# An antibody against the strands and helices of a PqqD family chaperone

The surface this antibody covered had two parts: a set of strands displaying Y33, R38, S40 and L42, and a helical patch around A85, R88 and F89. Both belonged to the target, a PqqD family peptide modification chaperone from an Actinomycetes bacterium, or possibly one domain of it. The heavy chain lay mainly over the strands, while the light chain spanned both parts.

Target sequence: MMPFADEVVRSGFVPIPGASVVAAYLDDEAVLYDTSSRHSALLNRTSMVIWSGCDGRATVSEICARVARLFSLPSTAVEADVEAAIRRFGESGFLHGVDPAPEMVPPDS

Starting antibody variable domains: VH: QVQLVQSGAEVKKPGSSVKVSCKASGYTLRGLFLHWVRQAPGQGLEWMGVIITAIDKQDYNQRFKGRVTITADESTSTAYMELSSLRSEDTAVYYCARTDIKSEAIAYWGQGTLVTVSS VL: DIVMTQTPLSLSVTPGQPASISCRSSRSLEFLLGNTELHWYLQKPGQSPQLLIYKASNRFIGVPDRFSGSGSGTDFTLKISRVEAEDVGVYYCSQSLKFPVTFGQGTKLEIK

Predicted complex (target, then binder):
């Protein structure tokens, strides 16, 4: 399992869902909940399709191809959005090998 | 047009429990975040917990030390919040509130249920 | 837990004048595709809270265009371009990034 990096996310990277992440699919949407970090998300149709491909088996390239097919677009038209979504899932702690991105010190005063 | 209708006001003695109901009309509770939030007189909003019916999970504010239990009955589109071991500081208005799918924010609030705890 | 800090806690405004309320979070609220998990609520006297602004800058349906939200990361602002009598109440910011859901302390807006 490789650490998250821009180059890794673009093509051969295989996103792996975190062990404590629970997901449910609701028609055109999905619910994610990480029982350890307590992060939660309600995903729209596009984000749901991307997340469903993050199964620990498909590469980013293969996920892009699936999204492109479902929306009848060329892979190049969706590539940036798919990569950004995978990075954001990782930054939120939902995927292995992607660091969450803290920006502010905890309140202590 | 989503509406959340809560059960009526209650007066309780310290040490007892209260169970507040929240019925969704026009839509089901399926797959949505249903939150419980309370507000003591003159105070701000305090989140108590949530039920996520699609994955059968609850998450609770640890400040309540296990005194809160949130359940849902999808067949009647009704959720319940039970607060046990009541104290006078539990006197508050209790709201159920539901996340809106498009905004992904808590958007639909019940009318509130006043629970008064007095000896 | 993510701490939400509002300033000011009380605001007295002459009708027709602008108002501005700040909210700071103890960590970044950024999520998918630049989505910001920050929302603003108004609780009018005797009423349940109502959603005004979602995802930092989007007005919820039915909210007048004199309300606007801005900010990203950890610093957010709610502005009312011209305060009206019906805007009286307590304003709360809130985050939906992770549980527990947390609210700012509230800002009470009054008319001078």
């Amino acid at each position: 399992m490789m650490p998250f990096a821009d180059e890794v996310v673009r093509s051969g990277f295989v996103p792996i869902p975190g062990a404590s992440v629970v997901a449910a699919y609701l028609d055109d949407e999905a619910v994610l909940y990480d029982t350890s970090s307590r992060h939660s998300a309600l995903l729209n149709r596009t984000s749901m399709v991307i997340w469903s491909g993050c199964d620990g088996r498909a590469t980013v390239s293969e996920i892009c191809a699936r999204v492109a097919r479902l929306f009848s677009l060329p892979s190049t038209a969706v590539e940036a959005d798919v990569e950004a979504a995978i990075r954001r899932f990782g930054e939120s702690g939902f995927l292995h090998g992607v660091d969450p991105a803290p920006e502010m010190v905890p309140p202590d005063s | 047009q989503v509406q959340l209708v809560q059960s009526g006001a209650e007066v309780k003695k310290p040490g007892s429990s209260v169970k507040v109901s929240c019925k969704a009309s026009g839509y089901t509770l399926r797959g949505l975040f249903l939150h419980w939030v309370r507000q003591a007189p003159g105070q701000g909003l305090e989140w108590m917990g949530v039920i996520i019916t699609a994955i059968d999970k609850q998450d609770y504010n640890q400040r309540f030390k296990g005194r809160v239990t949130i359940t849902a009955d999808e067949s009647t589109s009704t959720a319940y919040m039970e607060l046990s071991s009541l104290r006078s500081e539990d006197t508050a208005v209790y709201y159920c509130a539901r996340t809106d799918i498009k905004s992904e924010a808590i958007a639909y609030w019940g009318q509130g249920t006043l629970v008064t705890v007095s000896s | 837990d993510i701490v939400m800090t509002q300033t000011p806690l009380s605001l007295s405004v002459t009708p027709g004048q602008p108002a501005s309320i700040s909210c700071r979070s103890s960590r970044s609220l950024e999520f998918l595709l630049g989505n910001t998990e920050l929302h603003w609520y108004l609780q009018k006297p005797g009423q349940s809270p109502q959603l005004l602004i979602y995802k930092a800058s989007n007005r919820f349906i039915g909210v007048p265009d004199r309300f606007s939200g801005s900010g990203s990361g950890t610093d957010f602002t709610l502005k009312i371009s011209r305060v009206e009598a019906e805007d009286v109440g307590v304003y709360y910011c809130s985050q939906s990034l992770k549980f527990p859901v947390t609210f700012g302390q509230g800002t009470k807006l009054e008319i001078k």

Numbering runs sequentially along each chain. Every structure and every mutation's effect was inferred by computation, and none was measured. Each step started from the best design so far and was compared with it.

## The strand surface

The first step was light-chain F99W. The phenylalanine, in CDR-L3, rested against target Y33, R38 and S40 and shared a backbone hydrogen bond with R38. The variant was predicted to underperform the starting design by a wide margin. It could not be placed reliably on the target, perhaps because this site had no room for tryptophan's larger ring.

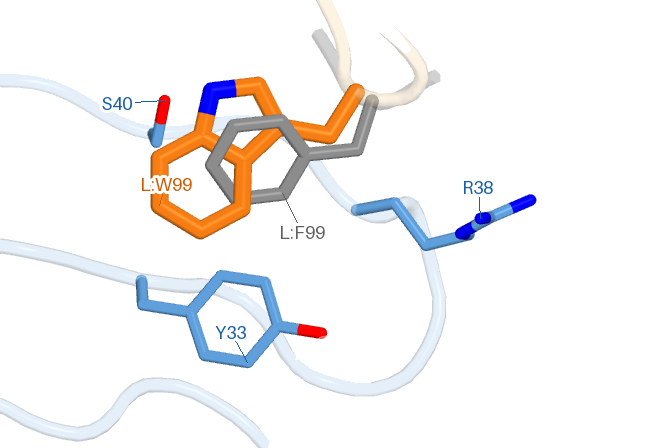
Light-chain F99W laid onto the earlier pose beside target Y33, R38 and S40, with the old side chain gray, the new one orange and target residues blue. Dashes in these pictures mark polar contacts in a single prediction; some don't hold up in repeat predictions, and the text doesn't count them.

Next came heavy-chain I101S with light-chain G34D. The isoleucine touched target E29 and L42, while the glycine had no consistent partner. The pair was expected to leave the antibody about as able to bind, and was not kept. Serine only grazed those residues, aspartate found no steady contact, and light-chain L32 lost target A85. The isoleucine may have contributed little, although the second mutation could have masked a loss.

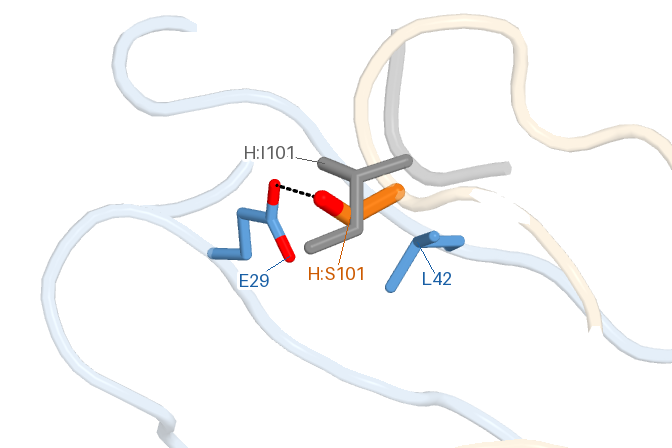
Heavy-chain I101S beside target E29 and L42.

Heavy-chain A54V/I101F changed that isoleucine again, together with a CDR-H2 alanine that just brushed target A24 and L26. Predicted binding was enhanced, and this became the best design so far. Valine settled against target A24, L26 and V31, while phenylalanine kept E29 and L42 and added L26 and V31. The larger side chains probably buried more of this greasy patch, but neither was tested alone.

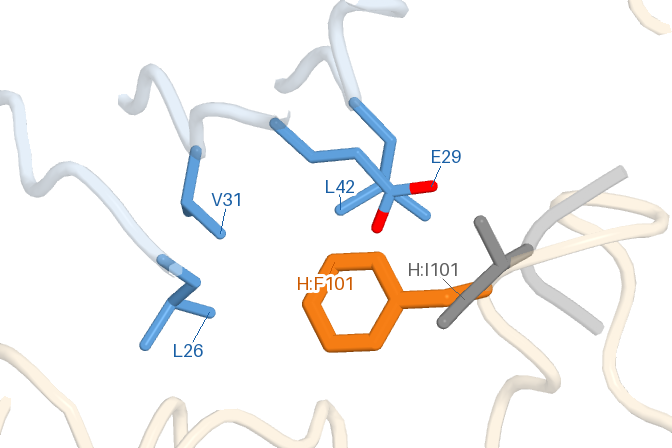
Heavy-chain I101F among target L26, E29, V31 and L42.

## Around target R38 and the edge of the helices

Heavy-chain D59E was paired with light-chain F31H. The aspartate formed a salt bridge with target R38 and a hydrogen bond with Y33. The phenylalanine nestled among target A41, L43, F89, S92 and F94, with a backbone hydrogen bond to R88. This combination was predicted to fall far below the best design so far, and gave no dependable binding arrangement. Glutamate's extra length could have misaligned the polar contacts, or histidine could have been too polar for a largely hydrophobic pocket.

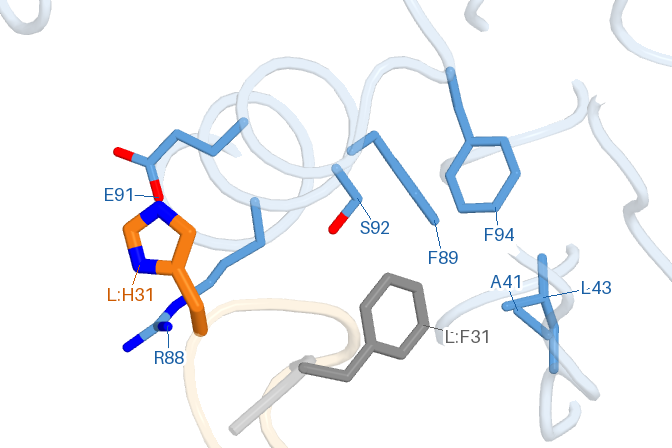
Light-chain F31H laid onto the earlier pose, with target A41, L43, R88, F89, E91, S92 and F94.

The following step combined heavy-chain I52V with light-chain S96M. The isoleucine leaned on target Y33, and the serine lay at the fringe of target S40. The variant was expected to be much less able to bind, and its position on the target was again uncertain. Shortening the isoleucine might have loosened the fit around Y33, while methionine might have crowded a space suited to serine.

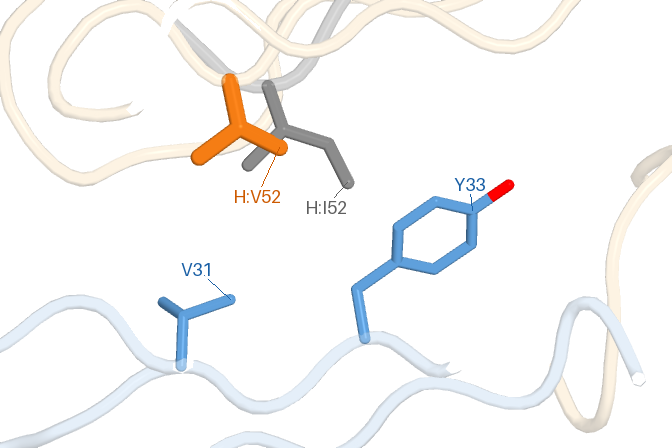
Heavy-chain I52V near target V31 and Y33.

Heavy-chain F101W arrived with light-chain L32N. The phenylalanine covered target L26, E29, V31 and L42, and the leucine met target A85 and R88. Predicted binding was diminished. Tryptophan reached the same residues as before, but asparagine lost A85 and scarcely met R88. That made the loss of a hydrophobic contact the likelier cause, without clearing the tryptophan.

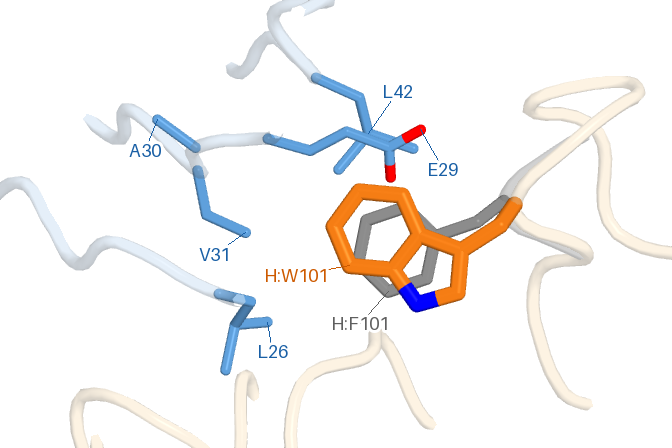
Heavy-chain F101W with target L26, E29, A30, V31 and L42, the old binder laid onto the new pose.

Heavy-chain Q58F replaced a glutamine that made only glancing contact with target Y33. It was predicted to roughly match the best design so far, and was set aside. The ring remained just as peripheral, so it probably had little to bury. New contacts from light-chain S26 and R27 to the target's tail brought no evident benefit.

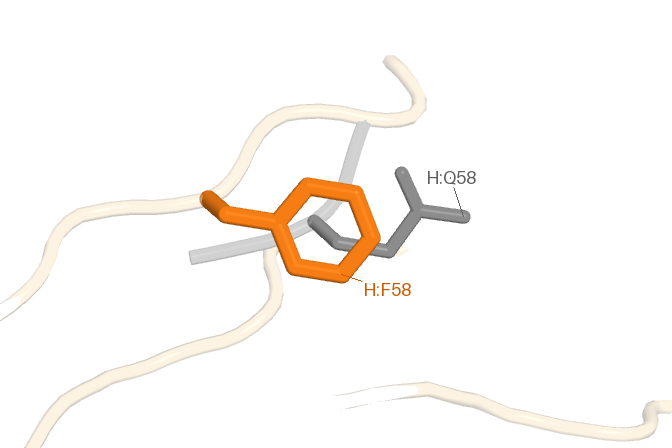
Heavy-chain Q58F, with no target residue close enough to be drawn.

## The helical patch and the rim near target L42

Light-chain L33F altered a CDR-L1 leucine with no regular contact with the target. The variant was expected to be better able to bind, and was carried forward. The phenylalanine reached target T46 and D81, although light-chain F31 lost target S92. A broad, rigid ring apparently spanned a gap that leucine had left open, extending the interface across the helices.

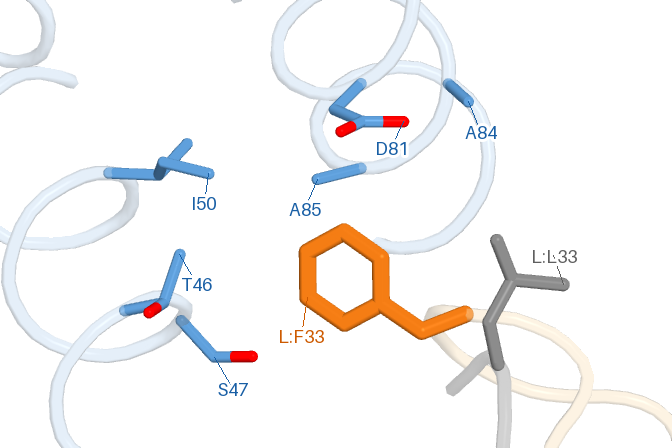
Light-chain L33F with target T46, S47, I50, D81, A84 and A85.

Next door, light-chain L32S replaced the leucine lying against target A85, R88 and F89. Predicted binding was sharply diminished. Serine stayed near A85 and R88 but no longer reached F89. Light-chain F31 picked up target S92, and light-chain F33 gained target S47 and I50, yet these did not compensate. As the asparagine had hinted, this site seemed to need hydrophobic bulk.

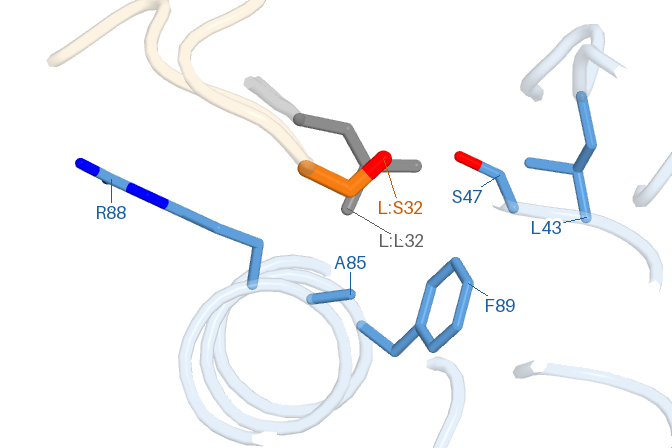
Light-chain L32S with target L43, S47, A85, R88 and F89.

Heavy-chain E104S changed a CDR-H3 glutamate that pressed against target L42. It was predicted to outperform the best design so far, and took its place. Serine hardly touched L42, while heavy-chain F101 gained target L43. Holding a charge against a hydrophobic side chain can cost favorable interactions with water, so removing it may have helped, as may the neighboring ring's new contact.

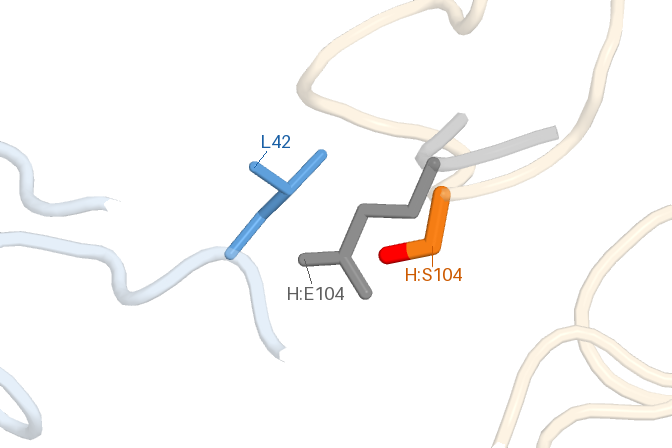
Heavy-chain E104S beside target L42.

Light-chain L32I returned to the leucine facing target A85, R88 and F89. The antibody was expected to remain about as able to bind, so leucine stayed. Isoleucine retained those partners and added target S47, while light-chain F31 and F33 also gained contacts. Beside the polar replacements, this suggested that size and hydrophobicity mattered more here than the exact branching.

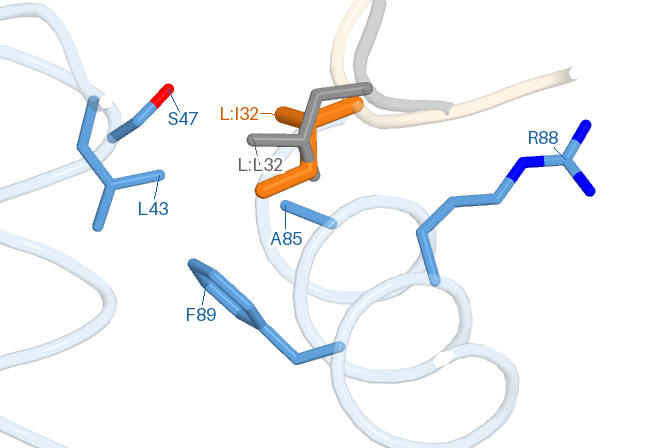
Light-chain L32I with target L43, S47, A85, R88 and F89.

## Beside target Y33 and H39

Heavy-chain K57L was combined with light-chain L97V. The lysine lay along target Y33, while the leucine touched target H39 and formed a backbone hydrogen bond with S40. Predicted binding was roughly preserved, and the pair was not adopted. The new leucine still met Y33, and valine kept the hydrogen bond but lost H39. Heavy-chain I55 lost target V22 and Y33, while light-chain F31 traded target A41 for H39 and S92. Gains and losses may have balanced.

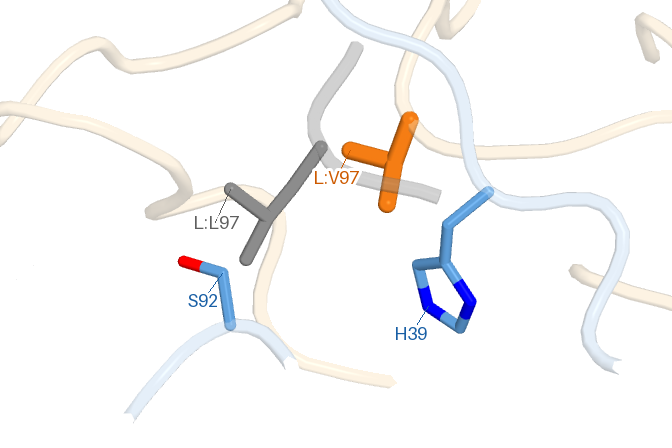
Light-chain L97V near target H39 and S92.

Light-chain E37A/L97V joined the same change beside target H39 to the replacement of a glutamate with no lasting target contact. The variant was predicted to underperform the best design so far. Valine again kept its backbone bond and lost H39, and alanine found no steady partner. The missing contact or an indirect role for the glutamate might have mattered, but the contacts did not settle which.

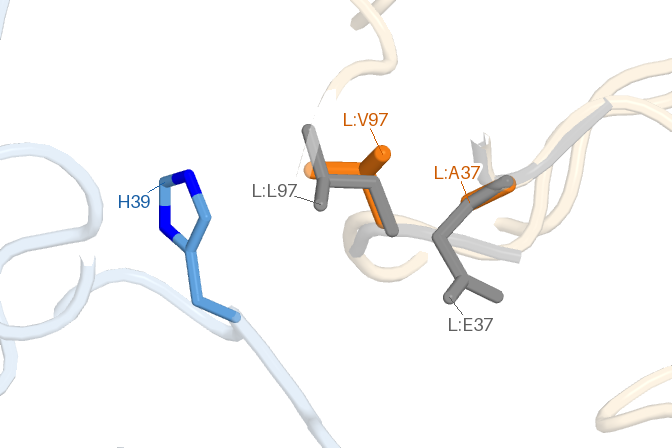
Light-chain E37A/L97V with target H39, the old binder laid onto the new pose.

Heavy-chain K57L was then tried alone, replacing the lysine against target Y33. It was expected to leave the antibody less able to bind. Leucine kept Y33, but heavy-chain I55 again lost target V22 and Y33, and light-chain F31 lost target F89, despite new heavy-chain contacts around target L26 and V31. Lysine may have helped position its loop. The earlier neutral pairing implied that light-chain L97V could offset this cost, though how was unclear.

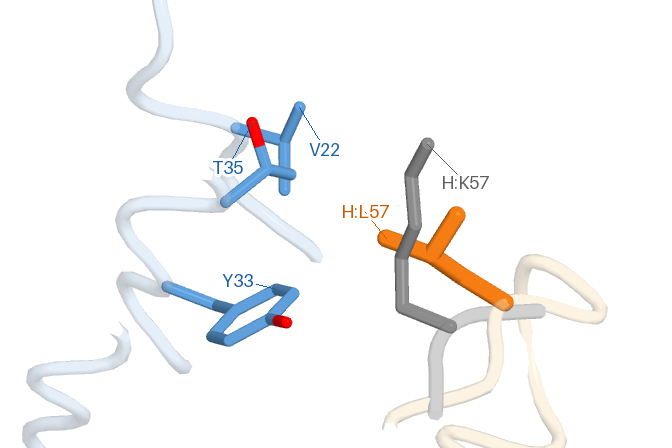
Heavy-chain K57L with target V22, Y33 and T35.

Light-chain N35D/L97V changed an asparagine with no stable target contact, along with the leucine at target H39. Predicted binding was diminished. Aspartate made no consistent contact, valine kept the S40 bond without H39, and light-chain F31 lost target F89. The added charge or the shorter side chain could have disturbed the fit, but L97V was never tested alone, so the cause remained open.

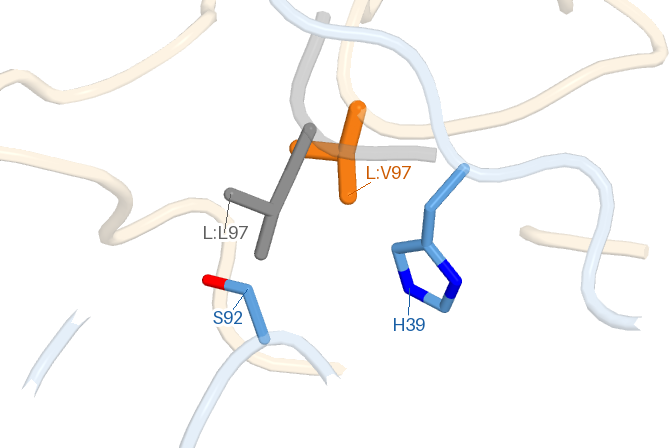
Light-chain L97V, from the N35D/L97V variant, near target H39 and S92.

## What this target wants

The best design overall carried heavy-chain A54V/I101F/E104S and light-chain L33F. It was predicted to bind far better than the starting antibody, with a confidently modelled interface.

Final sequences: VH: QVQLVQSGAEVKKPGSSVKVSCKASGYTLRGLFLHWVRQAPGQGLEWMGVIITVIDKQDYNQRFKGRVTITADESTSTAYMELSSLRSEDTAVYYCARTDFKSSAIAYWGQGTLVTVSS VL: DIVMTQTPLSLSVTPGQPASISCRSSRSLEFLFGNTELHWYLQKPGQSPQLLIYKASNRFIGVPDRFSGSGSGTDFTLKISRVEAEDVGVYYCSQSLKFPVTFGQGTKLEIK

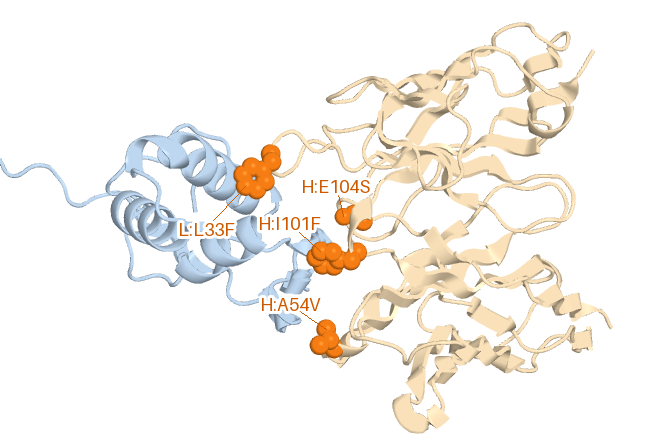
The whole final complex, with the target pale blue, the antibody pale orange and side chains that differ from the start shown as orange spheres.

On the strands, the predictions favored hydrophobic cover from heavy-chain V54 and F101, as a pair, over target A24, L26 and L42. At the rim of that patch, they preferred a small, uncharged serine to glutamate at heavy-chain 104.

Around target Y33 and R38, they favored keeping heavy-chain I52, K57 and the salt-bridging D59, together with light-chain F99. Backbone hydrogen bonds from light-chain L97 and F99 tied CDR-L3 to target S40 and R38.

On the helices, they favored a hydrophobic run in the light chain: F31 by target F89 and F94, leucine or isoleucine at 32 against target A85 and F89, and F33 reaching target T46 and D81.

The clearest things to avoid were tryptophan at light-chain 99, a small polar residue at light-chain 32, and leucine by itself at heavy-chain 57. The evidence for keeping heavy-chain I52 and D59 and light-chain F31 was less direct, because each was changed only alongside another mutation.